A tryptophan in a loop of this bacterial endonuclease, together with a nearby proline and a helix bearing arginine and tyrosine, formed the patch on which a 79-residue minibinder was modelled. Every structure and binding effect here was computed rather than measured, and could be mistaken.

Target: MKDTDVVRAAEFIGAELPREAWPHWNQGWPRESEAALLDAIFSSRAAYGTPKTGVRAVVDRWRTHRSVAAGEHLDSLSALAAFTDRGDELATILGNRQRVPGNYFTKAEGAARAAKALADAGCRCGADVEDTEGLRSAVVSVPGLGPRTFETLVFLSGKLTATSIDLLARFATEASSSEELLSSTDAAELLVAVAEHLDVDVPTLTHAAWRYQRTAEQPRRSKKSTTPPAADPLAETA

Starting binder: MKKLKRLLNKIRFMMDMYEDDDGIIKLRFKDGTEIEVTFEQFEEMVDKGGFVSDKFEVEKDDDGSITITMDVKDLKRLR

In silico complex, binder last:
Amino acid sequence: MKDTDVVRAAEFIGAELPREAWPHWNQGWPRESEAALLDAIFSSRAAYGTPKTGVRAVVDRWRTHRSVAAGEHLDSLSALAAFTDRGDELATILGNRQRVPGNYFTKAEGAARAAKALADAGCRCGADVEDTEGLRSAVVSVPGLGPRTFETLVFLSGKLTATSIDLLARFATEASSSEELLSSTDAAELLVAVAEHLDVDVPTLTHAAWRYQRTAEQPRRSKKSTTPPAADPLAETA
Amino acid sequence: MKKLKRLLNKIRFMMDMYEDDDGIIKLRFKDGTEIEVTFEQFEEMVDKGGFVSDKFEVEKDDDGSITITMDVKDLKRLR
């Protein structure tokens, strides 16, 4: 690892990832599968929001409802699964009635159904969350939930899908101005060295990098037909 | 331009909204004029070469909206 690669990547991060926009938590919700699942579902097609108005508020209301003992974690998907077909009641508990994409039901009902599908596939807690086709199919089987929700769940559980590994390699390649795509090993080593250089935790930097690259590579949603010419705001300035 | 593509990526990172592409961006000019555009419209302006500069001030306001401050001279006339 060359020091110049580390410095270039640190400069890229300072310029392109404003610190105020970084995720406020390290790598999500390790060992708290209930929180990770809620986060993955409620952050879909919605602003993440503030601690009082967004996804963290949903998780906080669930934590209050669960009233787990000190030292215990929100780590039993059965607790959410129990609300299958009781999504209205769960939405009241969570204080959020947003609906899944496609308007099939509330995100609360989606979370309950996803928790049940995961449990039926052998995933009952965060330790069971893995990048497997079985678990991916379980999440995607819920109407309105897609592969992106599964990828988020795995990342927020402290693990990496192949997609996330590849995203981080592309991030590291861009940030260091490498001529060739870095291997996943070299990318991980670069991110560790950059985190040390910036005096931040590796999970904190990794989360910001992952979110940056994921949003940068997101396909644009467009209408299925040719987009008609919109009013061009540049024409108004002439 | 690679620098304007990076600007788009930075704005997307700050917006933190994947599938809500009709999020509103405020274009604020130094003469005090403001125009609101969607992110999709802003991206089209970039793709059409509508800017002669890539040094914009980008801010996330307290209400979560994105404001881009620029000089009118940074716009290229598209006709």

The binder's first helix laid F13 against the target's L17, P18, A21, W22, A208, R211 and Y212. Other binder residues reached the target's tail at P233 and L234. Each design was built on the best so far, the working design, and compared with it.

The first design carried F13L+I35V+L75I, and predicted binding was greatly diminished, with no reliable pose. Leucine probably could not fill the space of the F13 ring, although V35 in the second strand and I75 in the terminal loop may have contributed.

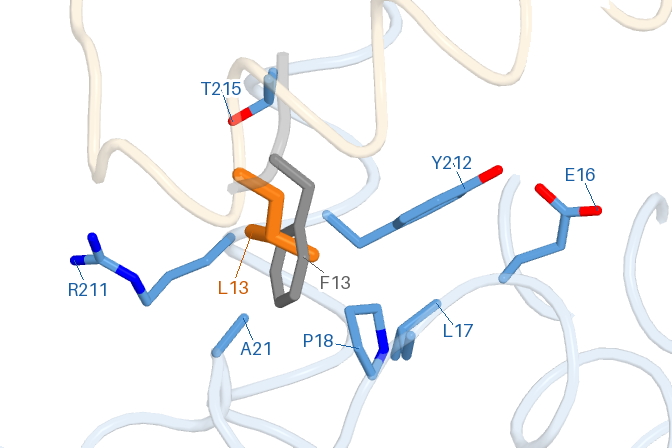
F13L near the target's P18, R211 and Y212, with the old side chain gray, the new one orange and target residues blue. These views use one predicted model apiece and draw its polar contacts as dashes; the text goes by what most predictions agree on, which may be fewer bonds.

For Y18E+E19Q+V37M+F39Y, the computed call was that binding went up, and this became the working design. At the end of the first helix, E18 formed a salt bridge with the target's R148, which tyrosine had only grazed. Q19 traded a bridge to the target's R45 for packing on its R221, while M37 lost valine's contact with the tail and Y39 made none consistently. The new charge pair may have outweighed the losses.

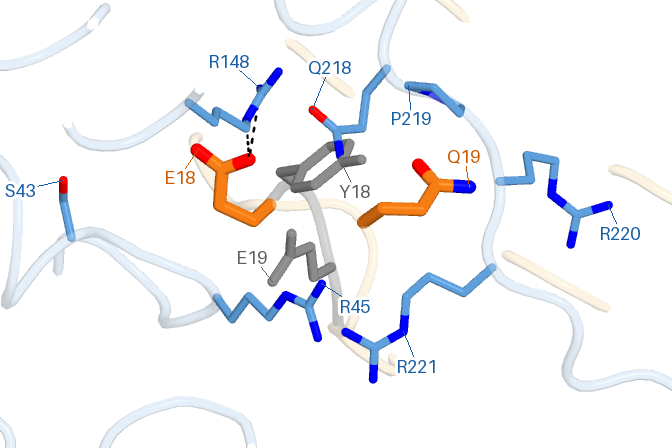
Y18E and E19Q with the target's R45, R148 and R221.

R12I+E18Y+D20N was predicted to be strongly destabilizing for binding, and the placement became uncertain. The mutations removed R12's hydrogen bonds to the target backbone at T215 and Q218, along with the charges that paired E18 and D20 with the target's R148 and R221.

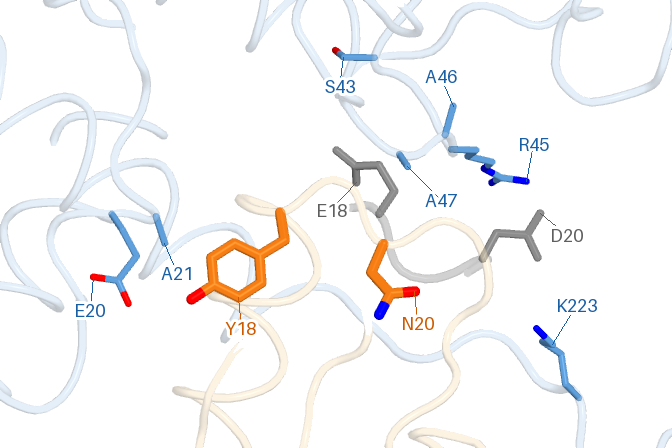
E18Y and D20N laid onto the earlier pose, near the target's A21, R45 and A47.

Judged against the working design, K10N+F13I+R77N gave far weaker predicted binding and no dependable pose. K10 had lain along the target's E16 and P18 and hydrogen-bonded to its A15 backbone, probably beyond asparagine's reach. The F13 ring went too, whereas R77 had no steady contact to lose.

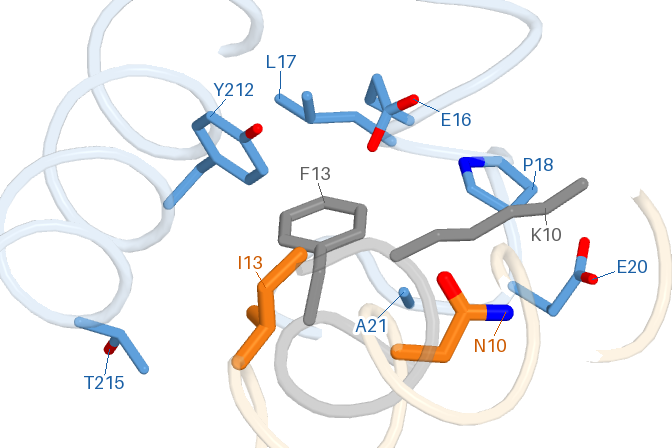
F13I and K10N beside the target's E16, P18 and Y212.

Next came I35V+E40S+M45Y, which enhanced modelled binding and was carried forward. V35 and, from the second helix, Y45 now packed on the target's P233 and L234, and Y45 hydrogen-bonded to its D232. These gains apparently offset losing E40's salt bridge to the target's R220, against which the binder's Y39 and like-charged R12 now lay.

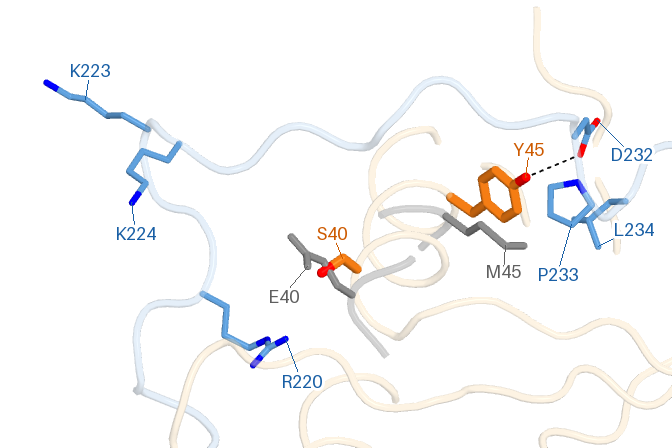
E40S and M45Y with the target's R220, D232, P233 and L234.

With F13N+D20E+E36R+L75E, predicted binding was sharply down, and no convincing complex emerged. D20 and E36 had been marginal at the interface. The likelier cost was putting polar groups where F13 met the tryptophan patch and L75 met the target's L234 and T237.

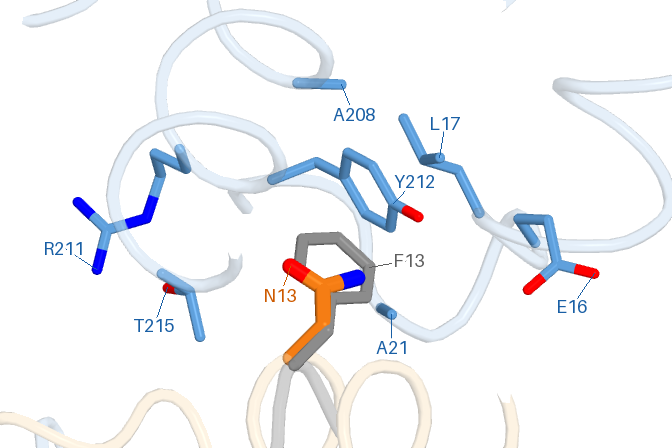
F13N among the target's L17, A21, R211 and Y212.

The computed verdict on R6L+E18Y+Y39N was strongly stabilizing, making it the working design. L6 kept arginine's packing on the target's F12 and E16 without the bridge to E174. Y18 exchanged the R148 bridge for the target's A21, and N39 only brushed its R220.

The pose shifted, easing the binder's R12 off the like-charged R220 and onto P219. The binder's M15 and D16 gained backbone hydrogen bonds to the target's R220 and Y48, respectively. This reseating plausibly explained the gain, though no single mutation could be credited. E18Y had also been in the unfavorable third design, so context evidently mattered.

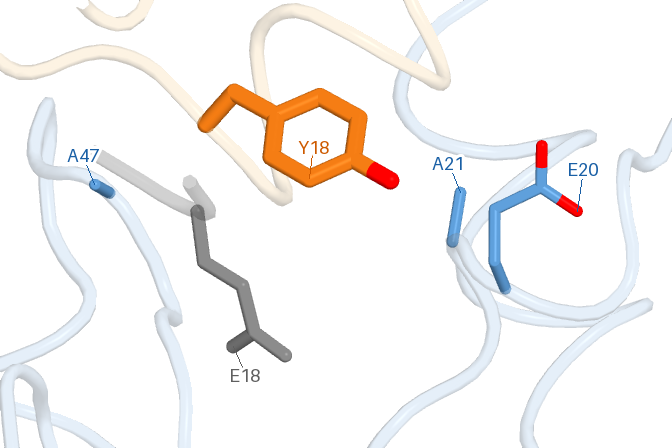
E18Y near the target's E20, A21 and A47, with the old binder laid onto the new pose.

Relative to this design, F13L+L75Y+R77A conferred much poorer predicted binding, without a trustworthy pose. Besides shrinking F13, it altered the hold on the target's tail, where L75 had packed on P233 and L234 and R77 now hydrogen-bonded to the L234 backbone. Alanine has no side-chain donor to do that.

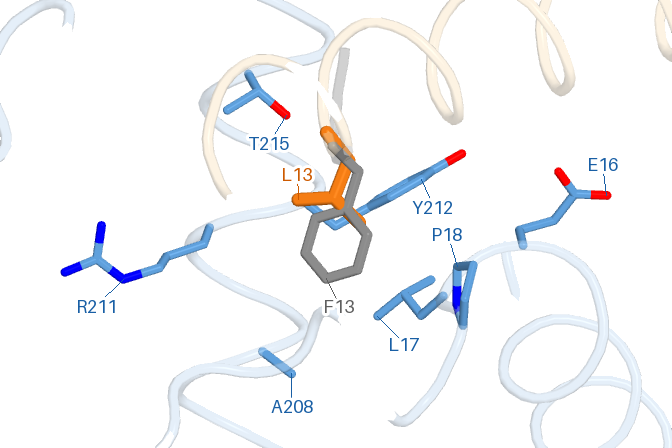
F13L laid onto the earlier pose, by the target's P18, R211 and Y212.

D16W+D20Q+M37W was then examined, and it greatly reduced predicted binding, leaving the pose unresolved. D16 had formed a salt bridge with the target's R211, which tryptophan cannot do. In the loop after the helix, D20 had hydrogen-bonded to the target's Q98 and A47 backbone, a geometry the longer glutamine may have missed. M37 had been peripheral.

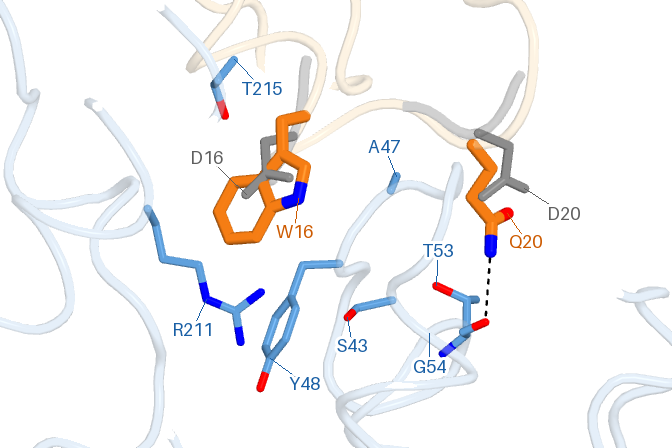
D16W and D20Q near the target's A47, Y48 and R211.

The prediction for D16I+F29I+L75Y was a steep drop in binding, with no credible placement. The partner of the target's R211 was again removed, suggesting that the carboxylate mattered. However, L75 was also enlarged, and F29, which skimmed the target's P233, may have supported the binder's fold.

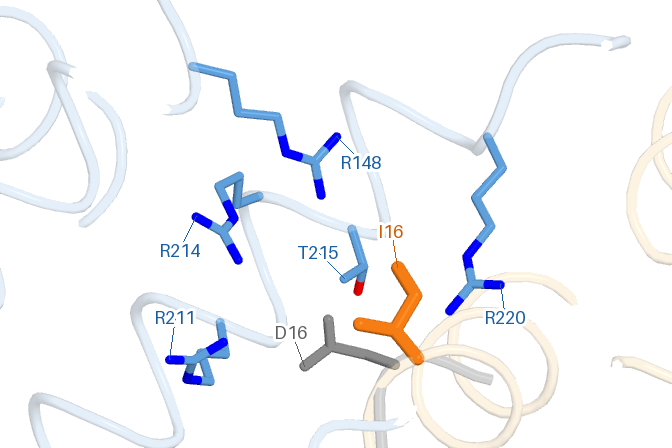
D16I laid onto the earlier pose, near the target's R211, R214 and T215.

K5A+N9D+E44A was modelled as severely destabilizing for binding, and yielded no clear pose. K5 and E44 had offered the target little. N9 had packed on its Y212 and A216, where a partly buried charge could be costly.

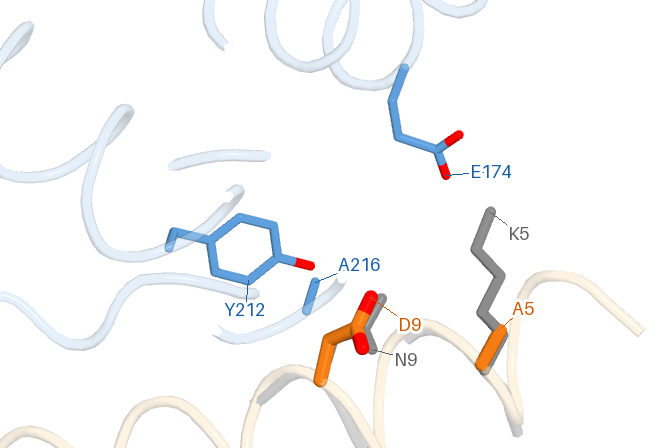
N9D and K5A laid onto the earlier pose, with the target's E174, Y212 and A216.

Set against the working design, V35M+N39K+K48Y weakened predicted binding considerably. M35 moved from the target's P233 to L234 and T237, K39 found no lasting partner, and the binder's new Y48 packed along the target's T226 to P229. But the pose shifted, returning the binder's R12 to the like-charged R220 and costing it T215 and P219. Extra tail contact seemingly did not compensate.

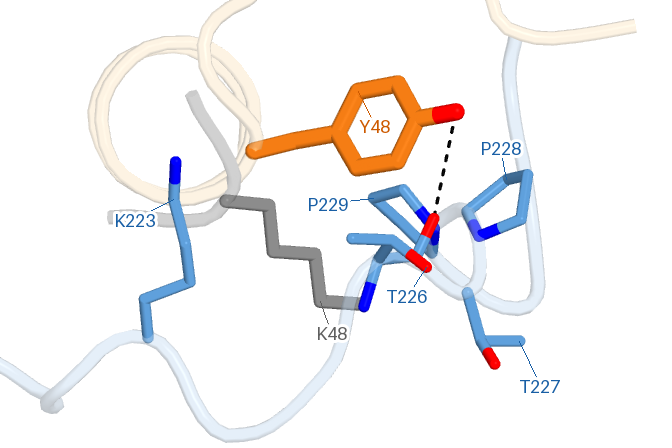
K48Y against the target's T226, T227, P228 and P229.

When L6E+D22E+Q41L was examined, expected binding was much diminished and the pose was indeterminate. D22 and Q41 had scarcely engaged the target. Position 6 had accommodated arginine and leucine, but glutamate would face the target's acidic E16 and E174, making repulsion a reasonable explanation.

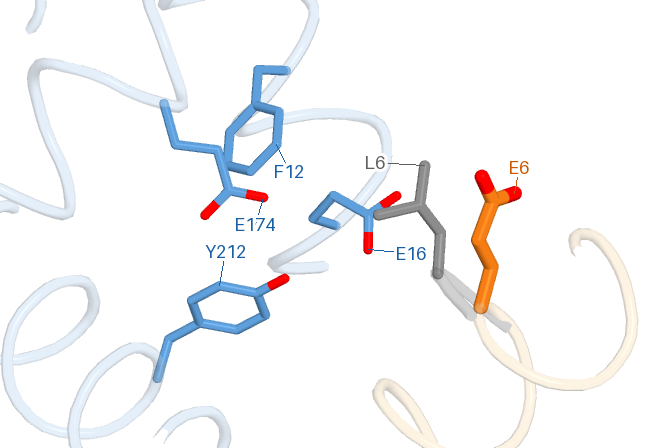
L6E with the target's F12, E16 and E174.

For D20M+L75Q+K76L, computed binding went far down. M20 kept none of aspartate's hydrogen bonds, Q75 retained the target's L234 but not P233, and L76 lost a faint touch. As the pose shifted, the binder's M15 and M17 lost backbone bonds to the target's R220 and G49, suggesting that D20 had helped hold this segment in place.

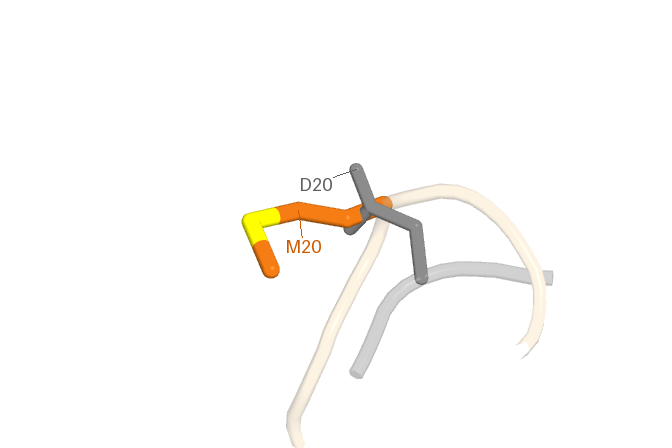
D20M with the old binder laid onto the new pose and no target residue close enough to draw.

K2A+F13G+Y18N+Y45D came out as heavily destabilizing in the prediction, and the binder adopted a different pose. A2, G13 and N18 made no steady contacts, while D45 left the target's P233 for a salt bridge with its R99. Stripping the aromatic side chains probably removed what had located the binder.

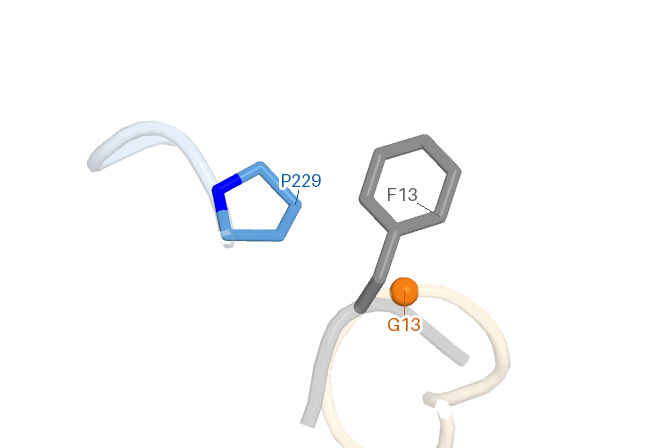
F13G and the target's P229, with the old binder laid onto the new pose.

Compared with the working design, D22N+K76E+R77V gave much weaker predicted binding. N22 and E76 remained essentially uninvolved, and V77 still packed on the target's L234 but lost the backbone hydrogen bond. The pose shifted, giving the binder's M14 and M17 new contacts while loosening its L6 and R12. The local contacts did not fully explain so large a fall.

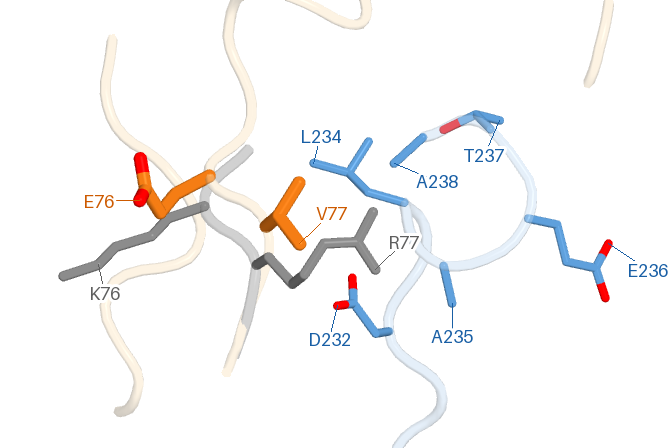
R77V and K76E near the target's D232, L234 and A235.

The best overall was therefore the seventh design, with a confidently modelled interface and far better predicted binding than the start. It carried R6L+E19Q+I35V+V37M+F39N+E40S+M45Y, position 18 having returned to tyrosine.

Final binder: MKKLKLLLNKIRFMMDMYQDDDGIIKLRFKDGTEVEMTNSQFEEYVDKGGFVSDKFEVEKDDDGSITITMDVKDLKRLR

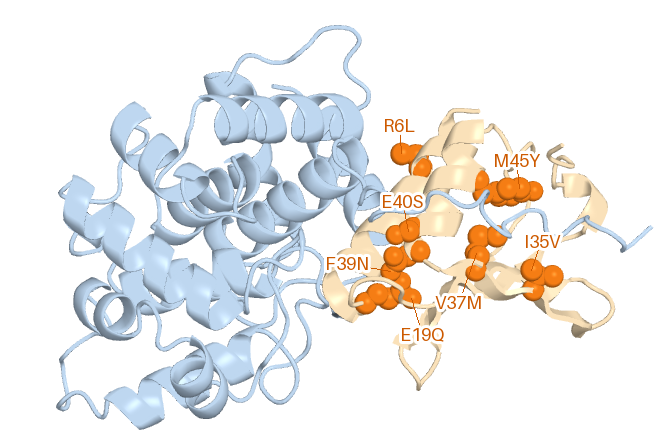
The whole final complex, target pale blue and binder pale orange, with side chains that differ from the start as orange spheres.

Since mutations always came in groups, each position's role remained an inference. The predictions favored phenylalanine at binder position 13 against the target's W22, P18 and Y212, flanked by leucine at 6, neutral asparagine at 9 and long, basic side chains at 10 and 12. They favored aspartate at 16 for the target's R211 and at 20 for its A47 and Q98, with the binder's residues 16 to 21 making backbone bonds to the target's R45 to G49 loop, and Y18 resting on its A21. The target's P233 and L234 suited the nonpolar surfaces of binder V35, Y45 and L75, plus a hydrogen bond from R77. The predictions disfavored replacing F13 or either aspartate, putting acids at 6 or 9, and gaining tail contacts at the expense of the first helix's seating.